# Mutating a nanobody against the Arp2/3 complex 41 kDa subunit, one candidate at a time

The target here was the 41 kDa subunit of the Arp2/3 complex, the machine that starts branched actin filaments. The binder was a nanobody. Interfaces and outcomes alike were computed: models generated the complexes and scoring them gave the predicted effect on binding, so nothing below was measured at the bench.

Target sequence: MVQASVSPPVPHWELGIGSIACHAWNKDRTQIAVSPSNNEIHIFEKSGDCWRSIHILTEHDLLITGIDWAPDTNRIVSCSHDKNAFVWTFDPKQGQWKPELVWIRTKSGSNLCKVVTKRK

Starting nanobody: QVQLVESGGGLVQAGGSLRLSCAASGFTGIIIYMWWYRQAPGKEREWVAAIAAGSGTAWYADSVKGRFTISRDNAKNTVYLQMNSLKPEDTAVYYCNVAVSVSPSYNEKYWGQGTQVTVSA

Predicted starting complex, target first:
Amino acid sequence: MVQASVSPPVPHWELGIGSIACHAWNKDRTQIAVSPSNNEIHIFEKSGDCWRSIHILTEHDLLITGIDWAPDTNRIVSCSHDKNAFVWTFDPKQGQWKPELVWIRTKSGSNLCKVVTKRK
Amino acid sequence: QVQLVESGGGLVQAGGSLRLSCAASGFTGIIIYMWWYRQAPGKEREWVAAIAAGSGTAWYADSVKGRFTISRDNAKNTVYLQMNSLKPEDTAVYYCNVAVSVSPSYNEKYWGQGTQVTVSA
């Protein structure tokens, strides 16, 4: 279990989860996406002094290895040991995050999660 | 047990304004999203606007952008729709819809009974 990502902003016990393997903040730091060392991504939102889980993103089959949240587009990108990456777009009509499988277009086969966030 | 009470509908002339309200009570959990939908006679129910209860971020259907404003009062568990520059095409029964987080993996949605908005030419 690696907890390096929690040292500045939010420890895992304030979120009510056992660990944080990876995380990303939205633009305004009103929401945080975290993976508790499994195949899920939890979206937490601050309400007053407390954090509450408002979404669980379950498209990956294995451990999440990276999450990033693009501040200008409000898209989330995730990668996993299942060798897939997804871009998540929020659908306000349904109140749900919708995954789209990311197709790697580079010849290097580089980690696509980092490519999406670097466009910022 | 769960009640969503819409109010504020009525008859108004084109170019006029109305403000709808929807107050939610009797639920267990925390409201996370609120919506307005509408259904004109002979048409499918269509989405109008959404608001995230926590952040206040709002989204609108293209047909109402710039004319309608969704807002909420979390202390009252109430969502509002300010409708300006109304057109006859806005005539419909307007429904509120809320999503309540009852557990991390489970949300429930509740619908109001609707309030009629009629915009005369």

Residue numbers simply count along each chain as shown, so they won't match the usual antibody numbering schemes.

## How the starting design sat

The nanobody covered a patch of target strands (Glu45 to Ser47, Arg52 to Ile56, Phe90 and Gly95) and the loop from Pro92 to Gln94. In CDR1, binder Ile30 lay against target Arg52, and binder Ile32 against target Ile54. Binder Tyr33 was the busiest residue, hydrogen bonding to target His55 while resting on His55, Phe90 and Gly95. The side chains of binder Trp35 and Tyr37 hydrogen bonded to the target's loop backbone, and framework Trp47 leaned on target Lys93.

From CDR2, binder Ala50 met target Pro92, and Trp59 covered Phe90 and Pro92. From CDR3, binder Ser105 sat against target Ile56, and the Lys109 side chain hydrogen bonded to the backbone of Gln94.

Each candidate below was built on the current lead, meaning the best design up to that point.

## Phenylalanine in place of Ile32, leucine in place of Tyr33

This candidate put phenylalanine in place of Ile32 and leucine in place of Tyr33, and the calculation saw essentially no difference, so the starting design remained the current lead. Phe32 kept the contact with target Ile54. Leu33 still covered target Phe90 and Gly95 but gave up His55, including the hydrogen bond. Elsewhere, the backbones of binder Ser101 and Pro104 picked up hydrogen bonds to target Arg52 and Ser53, which may have offset that loss.

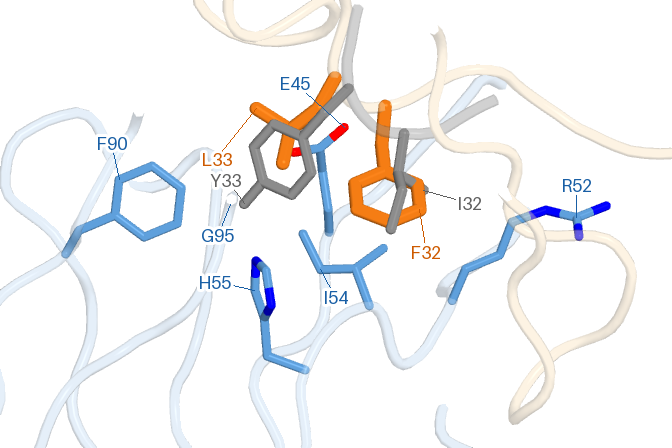
Binder mutations Y33L and I32F, with the old side chains in gray, the new ones in orange, and target residues Glu45, Arg52, Ile54, His55, Phe90 and Gly95 in blue. Dashes in these pictures mark polar contacts in a single prediction; the text goes by what most predictions agree on, which may be fewer bonds.

## Arginine in place of Trp35, aspartate in place of Gly54

With arginine in place of Trp35 and aspartate in place of Gly54, the modelled interface deteriorated severely, and the current lead stayed put. Trp35 had been hydrogen bonding to the backbone of target Pro92 and Lys93, while Gly54 was only just within reach of target Glu45. The model gave no trustworthy placement for the mutant, so its new contacts can't be read. One likely problem is that Asp54 brought a negative charge towards the acidic Glu45, but the two mutations can't be separated.

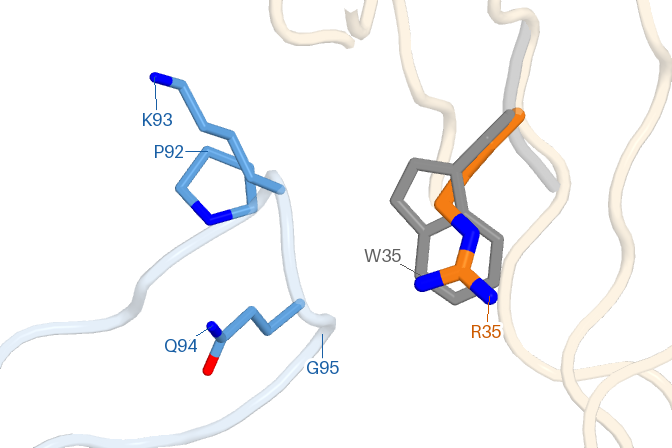
Binder mutation W35R, laid onto the earlier design's pose, with target residues Pro92, Lys93, Gln94 and Gly95.

## Tryptophan in place of Ile32, proline in place of Lys109

Tryptophan in place of Ile32, combined with proline in place of Lys109, was disfavored by the calculation, and the current lead was kept. Trp32 actually reached more of the target, adding Glu45 and Arg52 to the existing contact with Ile54. Pro109, however, had no lasting contact where Lys109 had hydrogen bonded to the backbone of target Gln94. Proline's side chain cannot form such a bond, which probably contributed, though the pairing leaves Trp32's share unknown.

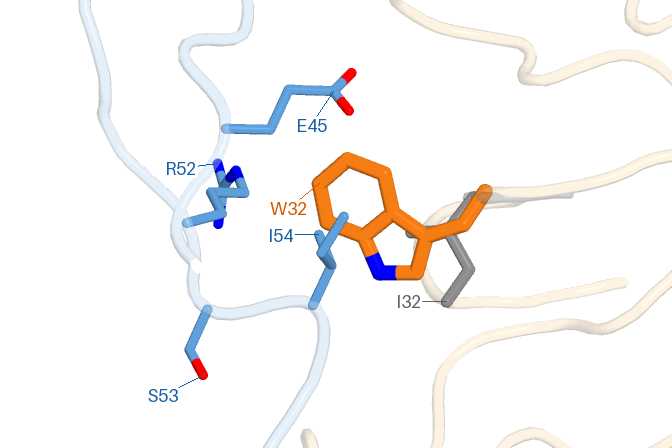
Binder mutation I32W, with target residues Glu45, Arg52, Ser53 and Ile54.

## Valine in place of Gly54

Valine in place of Gly54, tested alone, improved the modelled interface, and this design became the current lead. Glycine has no side chain, and at this CDR2 position it had made only marginal contact with target Glu45. Val54 rested firmly against that residue. The likely gain was a small hydrophobic side chain covering the carbon part of Glu45 without adding a charge.

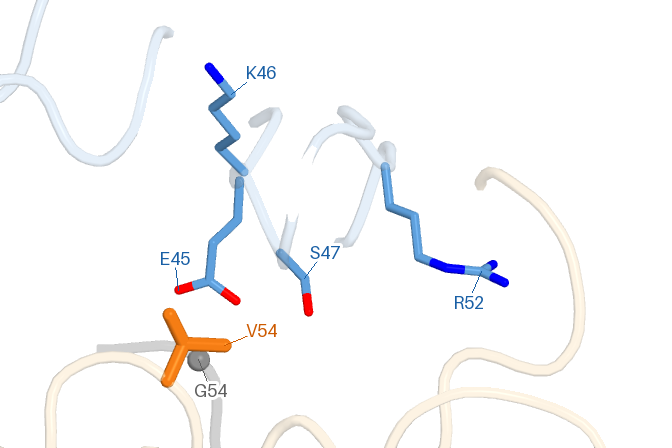
Binder mutation G54V, with target residues Glu45, Lys46, Ser47 and Arg52.

## Tryptophan in place of Tyr33, glutamine in place of Ser105

Next came tryptophan in place of Tyr33 with glutamine in place of Ser105, which the calculation strongly disfavored; the Val54 design remained the current lead. Trp33 still lay on target His55 and Phe90 but lost Gly95 and the hydrogen bond to His55. In the lead, Ser105 had bonded to target Ser53 through both backbone and side chain and touched Ile56. Gln105 dropped all of that and bonded instead to the backbone of target Gly16. Binder Trp35 also lost its contacts with Lys93. The larger side chains may have fitted poorly, but the damage can't be assigned to either one.

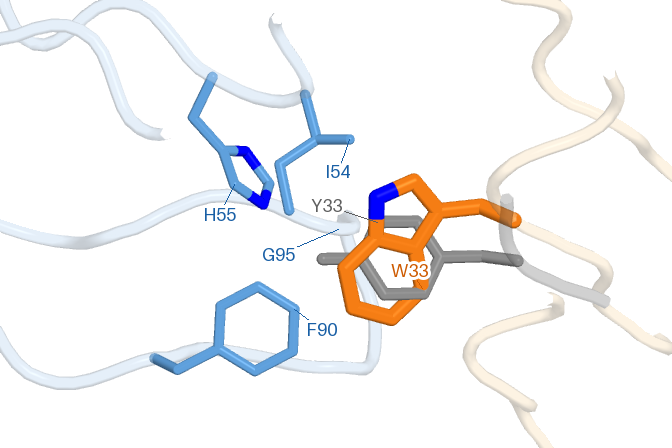
Binder mutation Y33W, with target residues Ile54, His55, Phe90 and Gly95.

## Glutamine in place of Ser103

Glutamine in place of Ser103 left the prediction about where it was, so the current lead did not change. This CDR3 residue sat at the margin both before and after, with serine near target Arg52 and glutamine near target Ser53. Several contacts elsewhere disappeared from the model, among them the hydrogen bond from binder Ser101 to Arg52 and the backbone pairing of binder Ser105 with Ser53. The contacts don't explain why losing them cost so little.

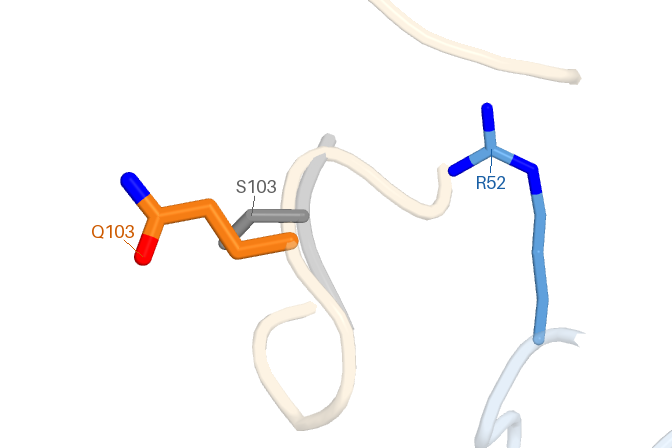
Binder mutation S103Q, with target residue Arg52.

## Threonine in place of Tyr33, methionine in place of Val54

Threonine in place of Tyr33 and methionine in place of Val54 together caused a large predicted loss, and the current lead survived. Tyr33 had contributed its hydrogen bond to target His55 and its cover over His55, Phe90 and Gly95, while Val54 had rested on target Glu45. The mutant's pose was too uncertain to say what replaced them. Threonine is small and has no aromatic ring, so it probably could not fill tyrosine's place, but Met54 may share the blame.

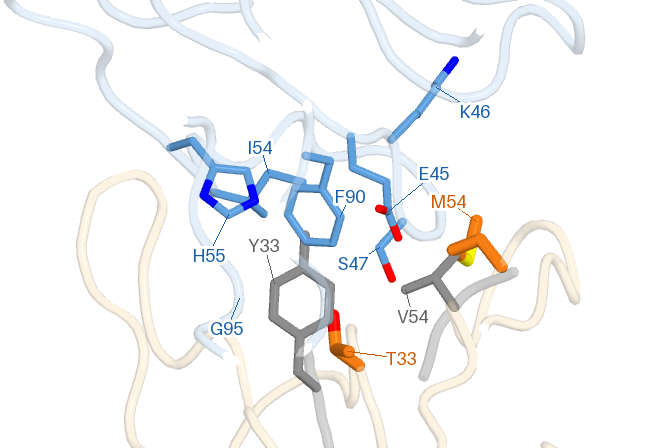
Binder mutations V54M and Y33T, with target residues Glu45, Lys46, Ser47, Ile54, His55, Phe90 and Gly95.

## Aspartate in place of Ile30, histidine in place of Trp59

Aspartate in place of Ile30 plus histidine in place of Trp59 also fared far worse in the calculation, leaving the current lead as it was. On paper Asp30 looked attractive, since it stayed against target Arg52 and added a salt bridge to it. His59, though, kept only target Pro92 and lost Phe90. A smaller, more polar ring probably covered this greasy spot less well than tryptophan. The salt bridge evidently did not rescue the pair.

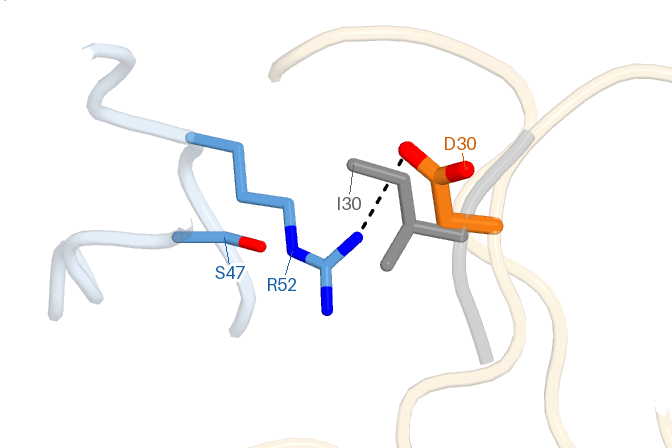
Binder mutation I30D, with target residues Ser47 and Arg52.

## Leucine in place of Ser101, glycine in place of Ser105

Leucine in place of Ser101 and glycine in place of Ser105 were favored as a pair, and the design carrying both, along with Val54, became the current lead. Ser101 had hydrogen bonded to target Arg52; Leu101 instead lay across Arg52 and Ile54. Gly105 kept the backbone pairing with target Ser53 but lost the side-chain hydrogen bond and the contact with Ile56. Binder Asn107 also lost a bond to the backbone of Ile54. The new hydrophobic contact with Ile54 probably outweighed these losses, although neither mutation was tested alone.

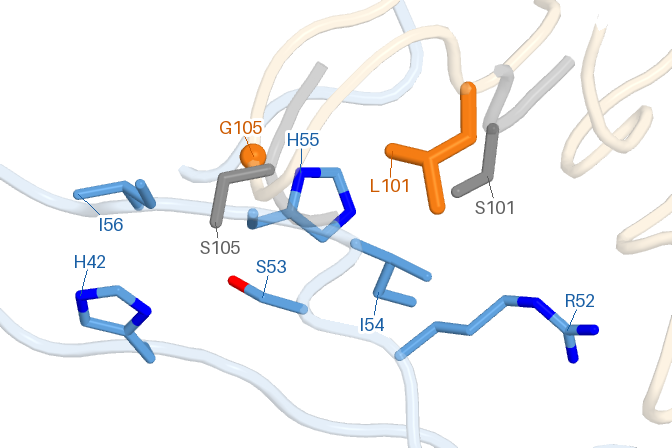
Binder mutations S105G and S101L, with target residues His42, Arg52, Ser53, Ile54, His55 and Ile56.

## Valine in place of Tyr33, glutamate in place of Trp35

Putting valine in place of Tyr33 and glutamate in place of Trp35 made the modelled interface much worse, so the current lead held. Two neighboring aromatic residues vanished at once: Tyr33, on target His55, Phe90 and Gly95, and Trp35, which lay against Lys93 and hydrogen bonded to the backbone of Pro92 and Lys93. No reliable pose emerged for the mutant. Losing both rings is a plausible cause, with no way to divide it between them.

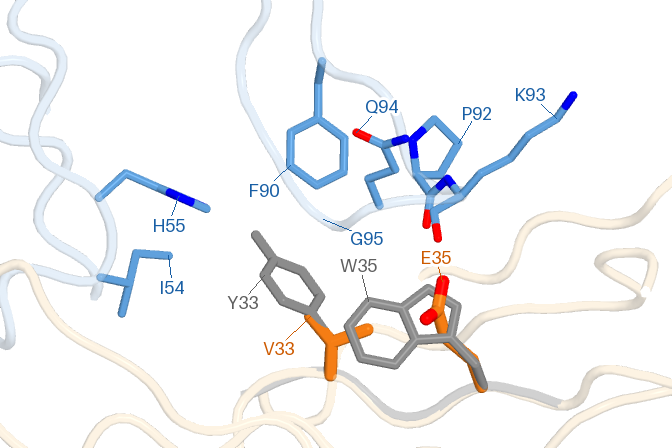
Binder mutations Y33V and W35E, laid onto the earlier design's pose, with target residues Ile54, His55, Phe90, Pro92, Lys93, Gln94 and Gly95.

## Serine in place of Leu101, tyrosine in place of Lys109

Serine in place of Leu101, a return to the original residue, was paired with tyrosine in place of Lys109, and the calculation disfavored the result; the current lead stayed. Ser101 regained hydrogen bonds to target Arg52 but lost Ile54, and binder Asn107 recovered its bond to the Ile54 backbone. Tyr109 merely hovered near target Gln94 and Gly95, without the hydrogen bond Lys109 had made to the Gln94 backbone. The missing hydrophobic contact and the missing bond could each have contributed.

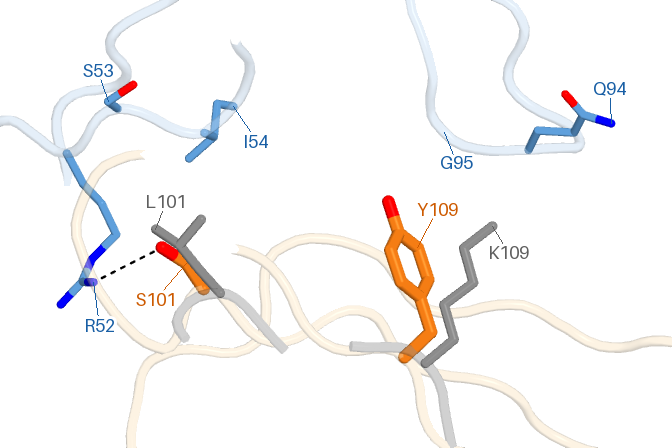
Binder mutations L101S and K109Y, with target residues Arg52, Ser53, Ile54, Gln94 and Gly95.

## Methionine in place of Ala50, tryptophan in place of Val54

Methionine in place of Ala50 with tryptophan in place of Val54 came out level with the current lead, which was therefore retained. Met50 reached target Phe90 and Pro92, where Ala50 had scarcely met Pro92. Trp54 kept target Ser47 but lost Glu45, and binder Trp35 no longer lay against Lys93. Gains from the longer methionine may have been cancelled by those losses.

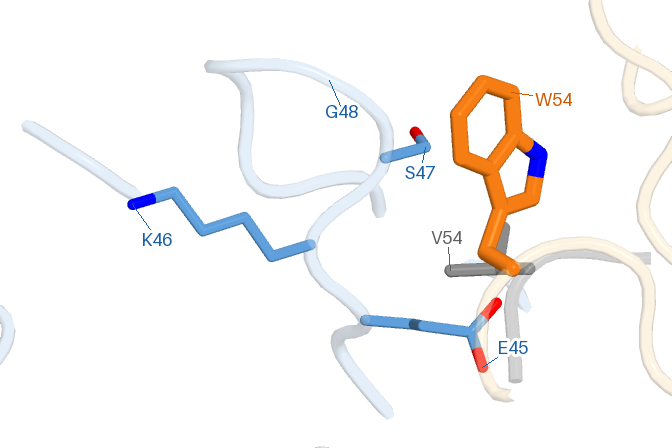
Binder mutation V54W, with target residues Glu45, Lys46, Ser47 and Gly48.

## Asparagine in place of Pro104

Asparagine in place of Pro104 made no real difference to the prediction, and the current lead was unchanged. Proline had only grazed target Ser53 and Ile56; asparagine did the same and came near His42 as well. With so little contact on either side, the side chain here probably matters little.

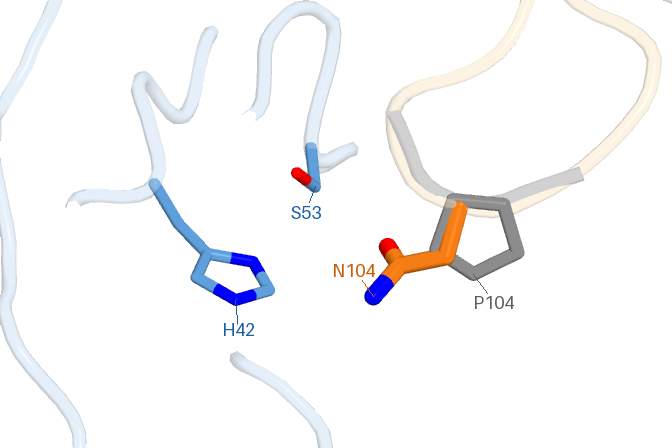
Binder mutation P104N, with target residues His42 and Ser53.

## Tyrosine in place of Ser103

Tyrosine in place of Ser103 was likewise neutral in the calculation, so the current lead carried on. Both residues stayed at the fringe near target Ser53. Despite its size and aromatic ring, tyrosine found nothing new to hold, presumably because the side chain has little target surface within reach.

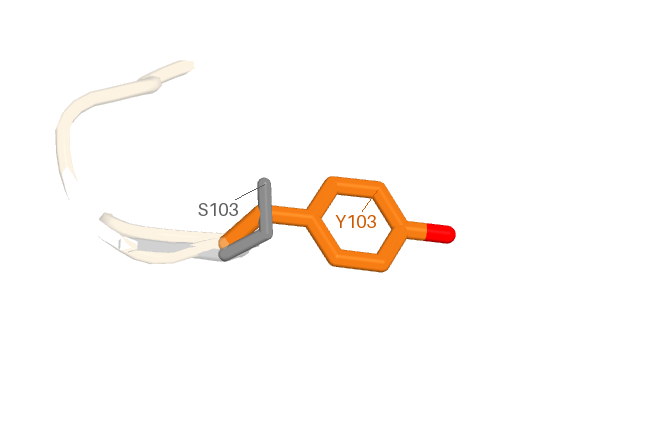
Binder mutation S103Y, with no target residue close enough to be drawn.

## Glutamate in place of Tyr33

Glutamate in place of Tyr33, tested alone, was heavily disfavored, and the current lead stood. Tyr33 had hydrogen bonded to target His55 and covered His55, Phe90 and Gly95. The mutant had no dependable pose, so its own contacts remain unknown. Swapping an aromatic ring for a negative charge beside Phe90 is the likely fault.

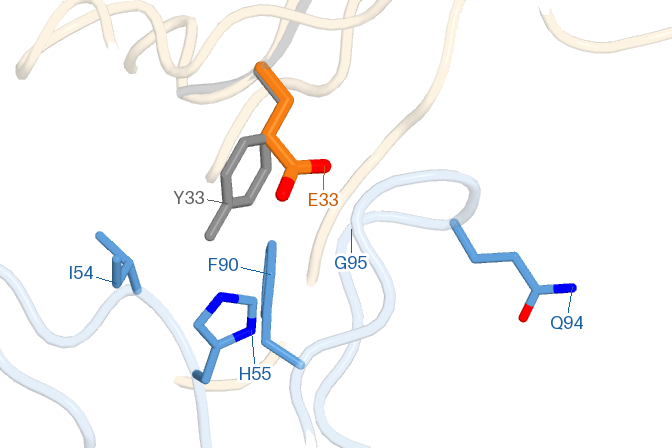
Binder mutation Y33E, laid onto the earlier design's pose, with target residues Ile54, His55, Phe90, Gln94 and Gly95.

## The best design

The overall best was the lead carrying valine in place of Gly54, leucine in place of Ser101 and glycine in place of Ser105. Its modelled interface was confident and predicted to be far better than that of the starting design.

Final nanobody: QVQLVESGGGLVQAGGSLRLSCAASGFTGIIIYMWWYRQAPGKEREWVAAIAAVSGTAWYADSVKGRFTISRDNAKNTVYLQMNSLKPEDTAVYYCNVAVLVSPGYNEKYWGQGTQVTVSA

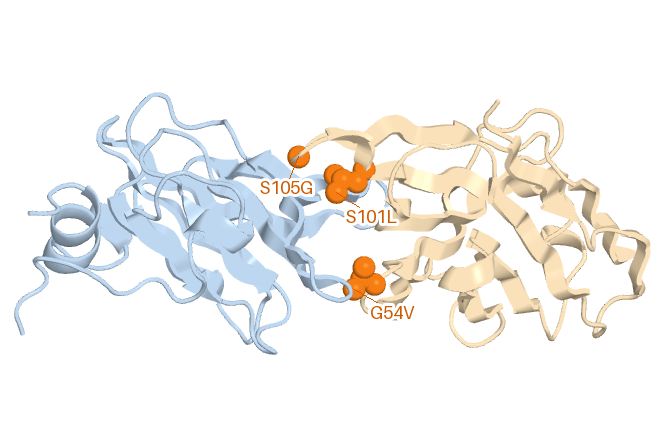
The whole final complex, with the target in pale blue, the binder in pale orange, and the side chains that differ from the start as orange spheres.

## What this target wants from a binder

The predictions favored an aromatic, largely hydrophobic core. At binder position 33, tyrosine was the best choice seen, joining a hydrogen bond to target His55 with cover over Phe90. Glutamate failed there on its own; tryptophan, threonine and valine failed only in company, and leucine held level alongside Phe32. Tryptophan was favored at 35 and 59, facing the target's Pro92 loop and Phe90, though every replacement there was tested within a pair.

Around the edge, small gains were available. Position 54 suited valine, next to target Glu45; aspartate is best avoided there, with the caveat that it was only tried beside a change at Trp35. Position 101 seemed to prefer leucine, against Arg52 and Ile54, and glycine was acceptable at 105, where the backbone pairing with Ser53 persisted. Lysine looked worth keeping at 109 for its bond to the Gln94 backbone, since both pairs that removed it did worse.

Positions 103 and 104 hardly mattered to the prediction, so they offered little to gain. The broader caution is that an extra contact, even a salt bridge to Arg52, did not make up for disturbing the core.